The target is a DUF86 domain-containing protein from Cyanophyceae, possibly a single domain of it. The site spans several helices and neighbouring loops, and the binder is an 84-residue minibinder with two helices. Nothing here was assayed: all structures and effects on binding are model predictions.

Target sequence: MQSREIHYLLDMLNAAKLARDFASGIEWEDFEADLMRQAAITREIEIIGKAARRISEESQAEVPDIPWHQIIGMRNRIVHEYDRLNLATI

Starting binder sequence: SKIKKFLKKHNKHVKKIDDTSDKMKKTKKKVYKLQADKDGDKDELKDYIEKFEKLRAKKKKHVNQYLKFAALNGADFLEAVLSQ

Co-folded model of the target and the binder:
């Protein structure tokens, strides 16, 4: 794995830690009502997915125990589901 | 393991979202069919519109639950994966 790609792994971990900080110590009802917190967490998850995509397919294949598709898919799912909810009308 | 436990919960969240999305899609098709029928039952149309909006609210809750899950558990998951 190239040294630049190690920095992408660190970016993923740092963003995950920030997302955890933003979500910790809050009750569900307060989380559901806090659109700014939801947006901040979503941004950190976008950073995780972006960094994972920058790691080459060859490097991803060298570490197959990391569920790369689920990590990238999680970001795509969260972002697209919010967009689809806003557009889901009759 | 921590990795398998995370992925199991991840898959459960995704399934709840997909199941609700599938119900929304079917309900939306029914609404369009009832709207297109000039002689259609207006009370049935109202019921299906209401059903669609309830499903939309349910999906929003599932997506928010998934977001909170990912945020609370993602760092421990990544540390476990990267420590192998």
């Amino acid at each position: 794995m190239q040294s630049r790609e190690i920095h992408y792994l660190l970016d993923m971990l740092n963003a995950a830690k920030l997302a955890r900080d933003f979500a910790s110590g809050i009750e569900w009802e307060d989380f559901e009502a806090d659109l700014m917190r939801q947006a901040a967490i979503t941004r950190e998850i976008e950073i995780i997915g972006k960094a994972a995509r920058r790691i080459s397919e060859e490097s991803q294949a060298e570490v197959p125990d990391i569920p790369w598709h689920q990590i990238i898919g999680m970001r795509n799912r969260i972002v697209h589901e919010y967009d689809r909810l806003n557009l889901a009308t009759i | 393991s921590k990795i398998k436990k995370f992925l199991k919960k991840h898959n459960k969240h995704v399934k709840k979202i997909d199941d609700t999305s599938d119900k929304m899609k079917k309900t939306k098709k029914k609404v369009y069919k009832l709207q297109a029928d000039k002689d259609g039952d207006k009370d049935e149309l109202k019921d299906y519109i209401e059903k669609f909006e309830k499903l939309r609210a349910k999906k929003k809750k599932h997506v928010n639950q998934y977001l909170k899950f990912a945020a609370l558990n993602g760092a421990d998951f990544l540390e476990a994966v990267l420590s192998q």

Substitutions are always in the binder. Each round is compared with the baseline, the best design up to that point.

## Round 1: Leu7Phe + Asn64Trp

Here's what Leu7Phe + Asn64Trp does to this binder: it sharply lowers predicted affinity, and the baseline stays. Phe7 adds target Pro67 to its contact with Gln70. Trp64 touches more of the target around Trp28, but gives up asparagine's hydrogen bond to target Tyr82. Crowding is possible, though neither substitution is tested alone.

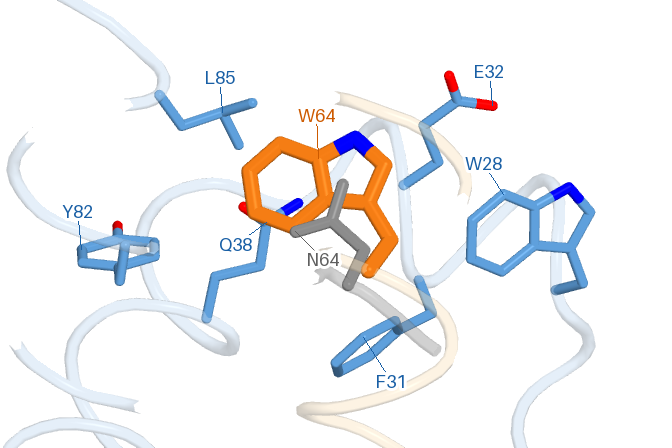
Asn64Trp near target Trp28 and Tyr82, with the old side chain gray, the new one orange and target residues blue. The close-ups each come from a single predicted structure, whose polar contacts are dashed; some don't hold up in repeat predictions, and the text doesn't count them.

## Round 2: Lys61Asp + Leu82Met

It would seem that Lys61Asp + Leu82Met leaves predicted affinity about where it was, so neither is kept. Met82 preserves leucine's hydrophobic contact with target Leu9. Lys61 only grazes the target, and Asp61 brings a like charge near target Glu32 at no evident net cost.

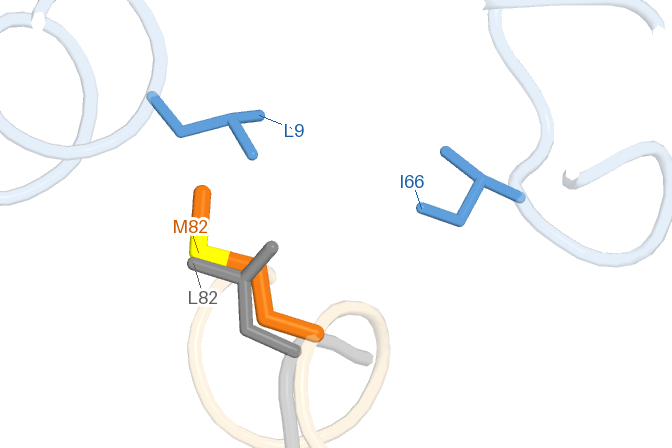
Leu82Met beside target Leu9 and Ile66.

## Round 3: Val63Leu

Benchmarked against the baseline, Val63Leu ranks about equally for predicted binding and is not adopted. Leucine meets the same target residues, Glu81, Tyr82 and Leu85, and adds a backbone hydrogen bond to Tyr82. The position appears to tolerate a slightly larger aliphatic side chain.

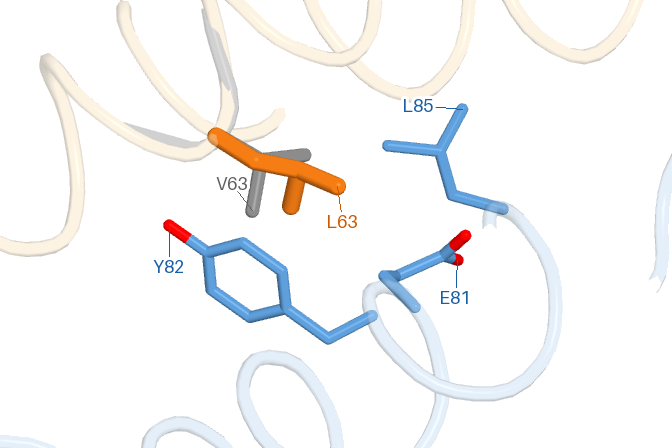
Val63Leu with target Glu81, Tyr82 and Leu85.

## Round 4: Val31Ile + Lys60Glu

Predicted binding by the Val31Ile + Lys60Glu variant resembles that of the baseline, which stands. Position 31 still touches target Ile90, and position 60 target Leu85. That second contact probably uses the aliphatic stem common to lysine and glutamate, whatever the charge.

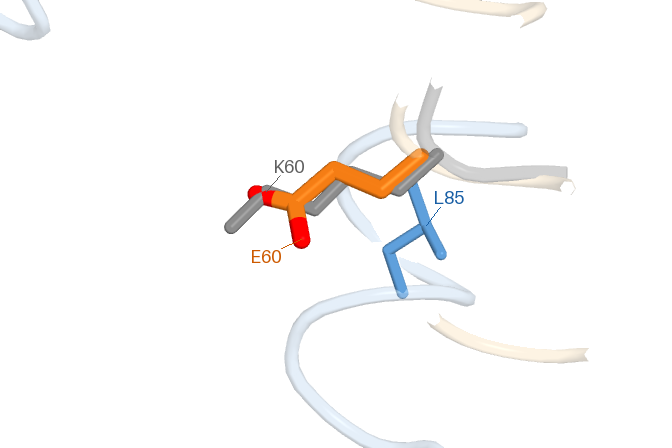
Lys60Glu next to target Leu85.

## Round 5: Val63Ala

There is reason to expect that Val63Ala makes binding weaker, and it is dropped. Alanine loses target Tyr82 and Leu85 and only brushes Glu81. With leucine tolerated, this suggests that position 63 needs at least valine's bulk.

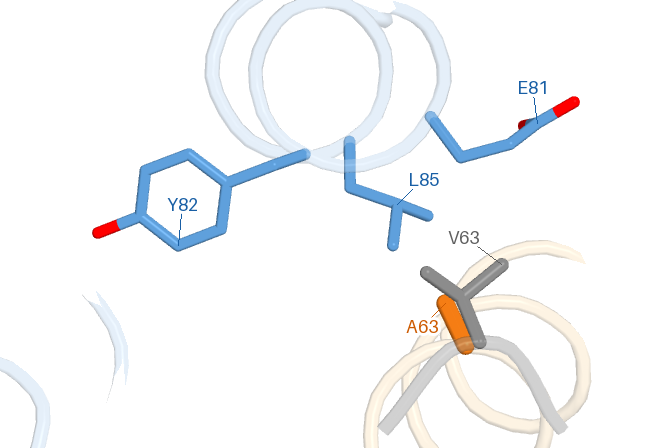
Val63Ala with target Glu81, Tyr82 and Leu85.

## Round 6: Asp18Thr + Phe77Asp

Asp18Thr + Phe77Asp greatly lowers predicted affinity and is discarded. Thr18 cannot keep the salt bridge to target Arg77. Asp77 puts a charge where the ring lay against target Pro67 and Ile71, and finds no lasting partner. Either loss could be responsible.

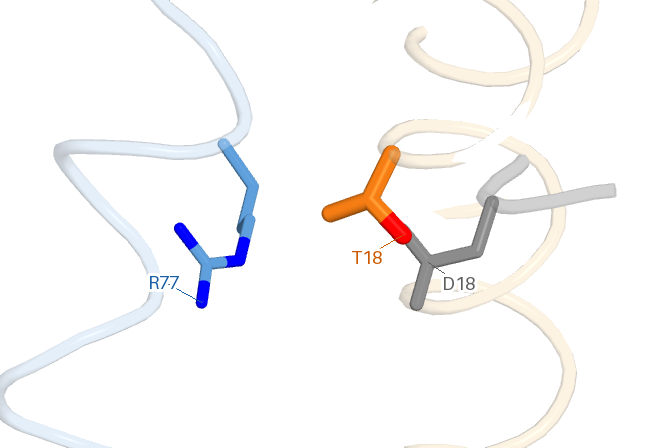
Asp18Thr facing target Arg77.

## Round 7: Leu67Gln

It would seem that Leu67Gln leaves predicted affinity higher, and this variant becomes the baseline. Leucine sits among target Phe31, Gln38, Ile41, Ile78 and Tyr82. Glutamine keeps Phe31 and hydrogen-bonds to target Thr42 and the Gln38 backbone, so its amide likely satisfies polar groups that leucine cannot. The binder also shifts, bringing its His10 to target Pro67 and Gln70, which may contribute.

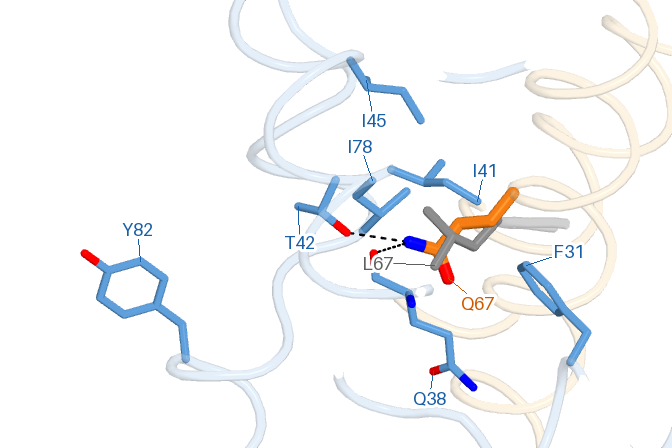
Leu67Gln among target Phe31, Gln38, Ile41 and Thr42.

## Round 8: Leu82Phe

Against the new baseline, Leu82Phe ranks lower for predicted binding and is not kept. The ring reaches target Met12 and Ile66 as well as Leu9, but the binder moves and its His10 loses target Pro67 and Gln70. A rigid ring may fit here only by displacing the binder.

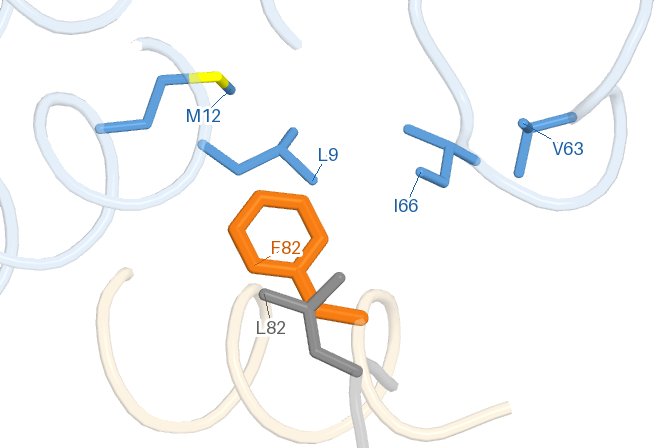
Leu82Phe with target Leu9, Met12 and Ile66.

## Round 9: Leu82Ala

Predicted binding by the Leu82Ala variant trails far behind the baseline, which is retained. Alanine loses target Leu9 and makes no stable contact in its place, presumably leaving that hydrophobic patch uncovered.

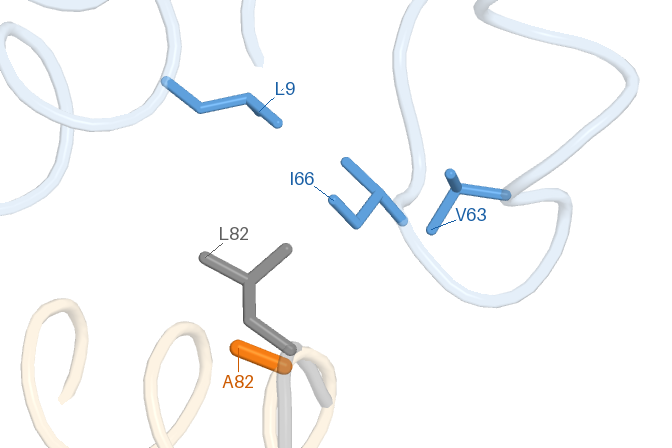
Leu82Ala near target Leu9, Val63 and Ile66.

## Round 10: Phe77Leu

Phe77Leu is expected to make binding neither stronger nor weaker, and phenylalanine stays. Leucine releases target Ile66 but holds Pro67. Given the earlier aspartate variant, hydrophobic character may matter more here than the ring itself.

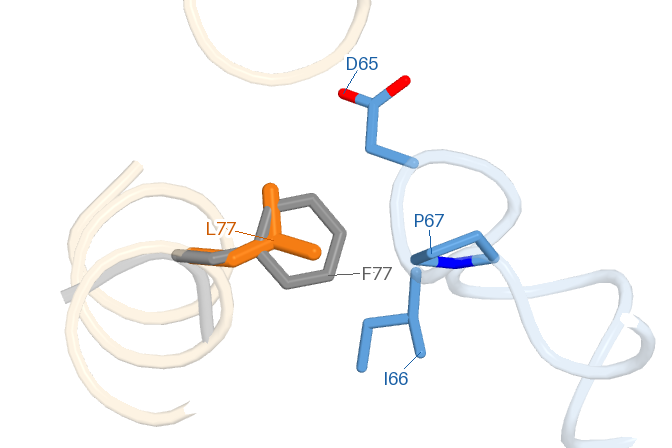
Phe77Leu beside target Ile66 and Pro67.

## Round 11: Asp18Asn + Asn64Asp

Here's what Asp18Asn + Asn64Asp does: it lowers predicted affinity steeply, and the pair is rejected. The variant cannot be placed reliably on the target, so its contacts are unknown. Asn18 lacks the charge that paired with target Arg77, and Asp64 adds a charge where asparagine touched target Trp28. Both are plausible causes.

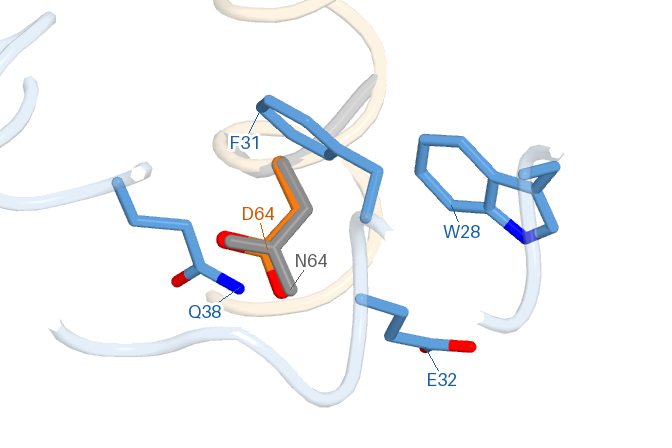
Asn64Asp laid onto the baseline's pose, near target Trp28, Phe31 and Glu32.

## Round 12: Val31Met + Tyr32Leu

Val31Met + Tyr32Leu appears to leave predicted affinity lower, so the baseline holds. Met31 keeps valine's contact with target Leu85. Leu32 loses both tyrosine's contact with Leu85 and its hydrogen bond to the target's Asn86 backbone. The missing tyrosine is the likelier cause, though it is not isolated.

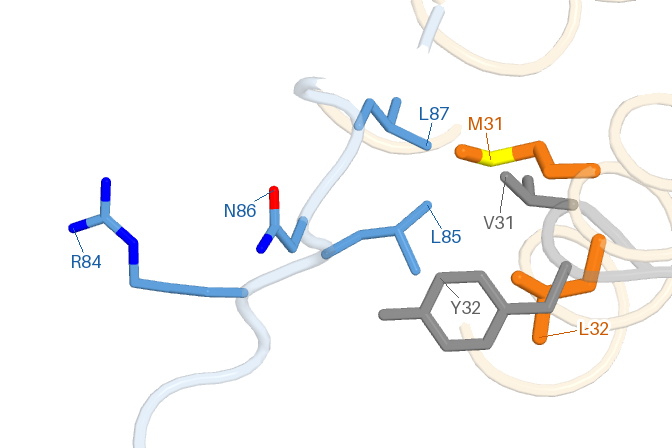
Val31Met + Tyr32Leu along target Arg84 to Leu87.

## Round 13: Leu82Arg

Benchmarked against the baseline, Leu82Arg ranks far lower for predicted binding and is set aside. Arginine leaves target Leu9 and only skims Leu13. A charged tip is probably a poor match for these leucines, and the variants here together point to a medium-sized nonpolar side chain.

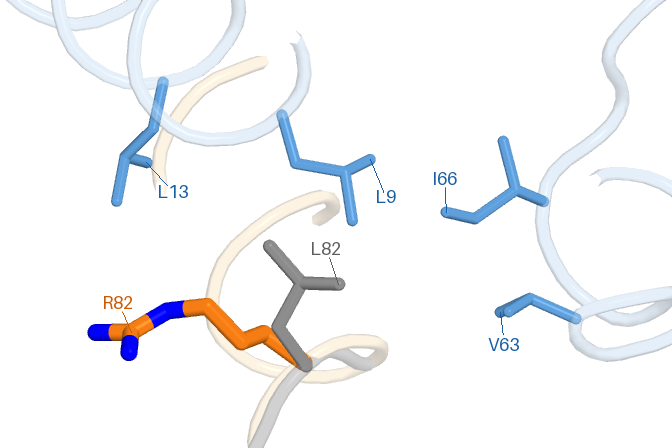
Leu82Arg near target Leu9 and Leu13.

## Round 14: His10Phe + Lys68Leu

Predicted binding by the His10Phe + Lys68Leu variant surpasses that of the baseline, and both substitutions are carried forward. Phe10 trades a hydrogen bond to target Gln70 for contact across Pro67, Gln70 and Met74. Leu68 gives up a hydrogen bond to the target's Ile26 backbone but stays against Trp28 and Phe31. Nonpolar side chains plausibly suit both largely hydrophobic patches, though the credit cannot be divided.

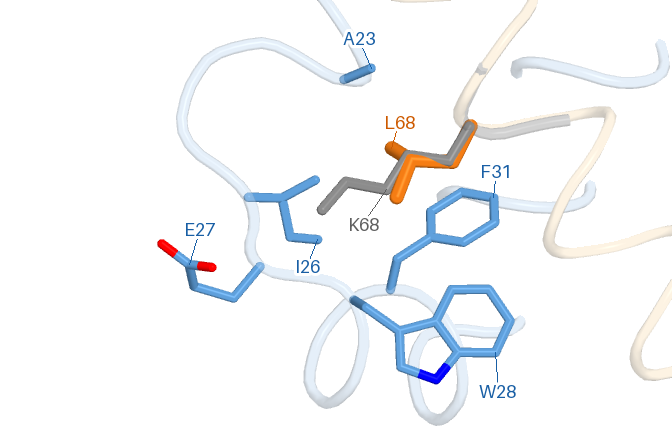
Lys68Leu with target Ile26, Trp28 and Phe31.

## Round 15: Ile3His + Ala71Tyr

There is reason to expect that Ile3His + Ala71Tyr makes binding much weaker, and neither is kept. His3 retains little of isoleucine's contact with target Asp65. Ala71 nestles against target Ala19 and Ile41, with a backbone hydrogen bond to Arg20. Tyrosine adds target Ala23 and a hydrogen bond to the Ile41 backbone but loses the Arg20 bond, perhaps because its bulk pushes the helices apart.

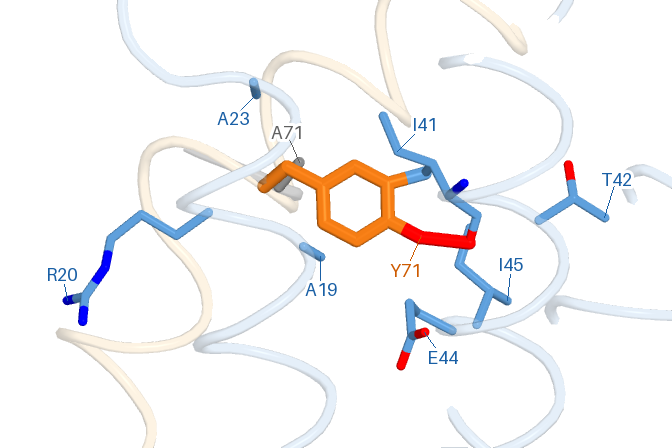
Ala71Tyr among target Ala19, Arg20, Ala23 and Ile41.

## Round 16: Ala71Pro + Leu72Thr

Ala71Pro + Leu72Thr lowers predicted affinity by a wide margin, leaving the baseline in place. Pro71 exchanges target Ile41 for Ile45 and also loses the backbone bond to Arg20. Proline has no amide hydrogen and tends to distort helices. Thr72 touches target Arg20 instead of Ala23, and may share the blame.

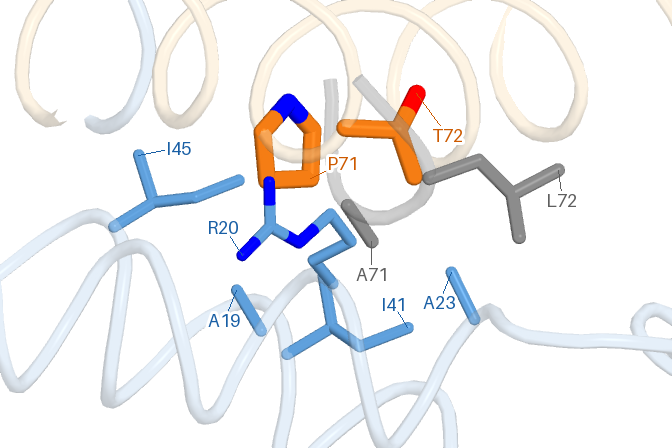
Ala71Pro + Leu72Thr near target Ala19, Arg20, Ala23 and Ile45.

## The resulting design

The best design carries His10Phe + Leu67Gln + Lys68Leu. Its predicted binding is far better than that of the starting binder, and its interface is modelled with confidence.

Final binder sequence: SKIKKFLKKFNKHVKKIDDTSDKMKKTKKKVYKLQADKDGDKDELKDYIEKFEKLRAKKKKHVNQYQLFAALNGADFLEAVLSQ

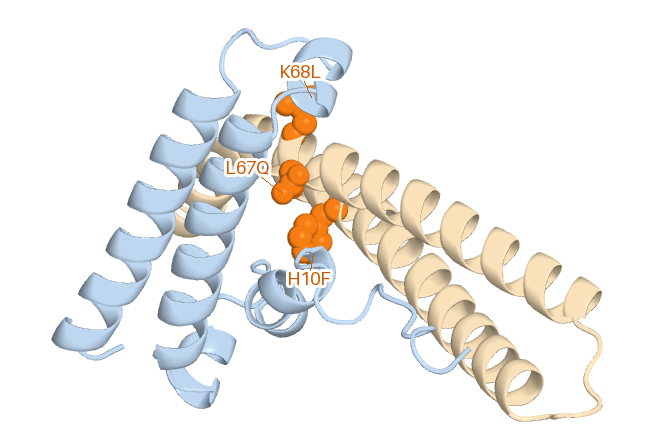
The final complex, with the target pale blue, the binder pale orange and side chains that differ from the start as orange spheres.

## What the target wants

The predictions favor a mostly hydrophobic face on the binder's second helix, with well-placed polar groups. Position 67 does better with glutamine, which hydrogen-bonds to target Thr42. Position 82 suits leucine or methionine against target Leu9, position 63 valine or leucine, and position 77 phenylalanine or leucine against target Pro67. Phe10 and Leu68 are favored as a pair, covering target Pro67 and Met74, and Trp28 and Phe31, respectively.

On evidence from paired substitutions only, the predictions also favor keeping the binder's small Ala71, its Asn64 beside target Trp28, its Asp18 salt-bridged to target Arg77, and its Tyr32 bonded to the target's Asn86 backbone. The binder's Asp76 and Glu79 form salt bridges with target Arg20 and Lys17, but are untested.

The predictions argue against alanine at binder positions 63 and 82, an aromatic ring or arginine at 82 and, less certainly, aspartate at 77 and bulk or proline at 71. Touching more target residues does not by itself improve predicted binding.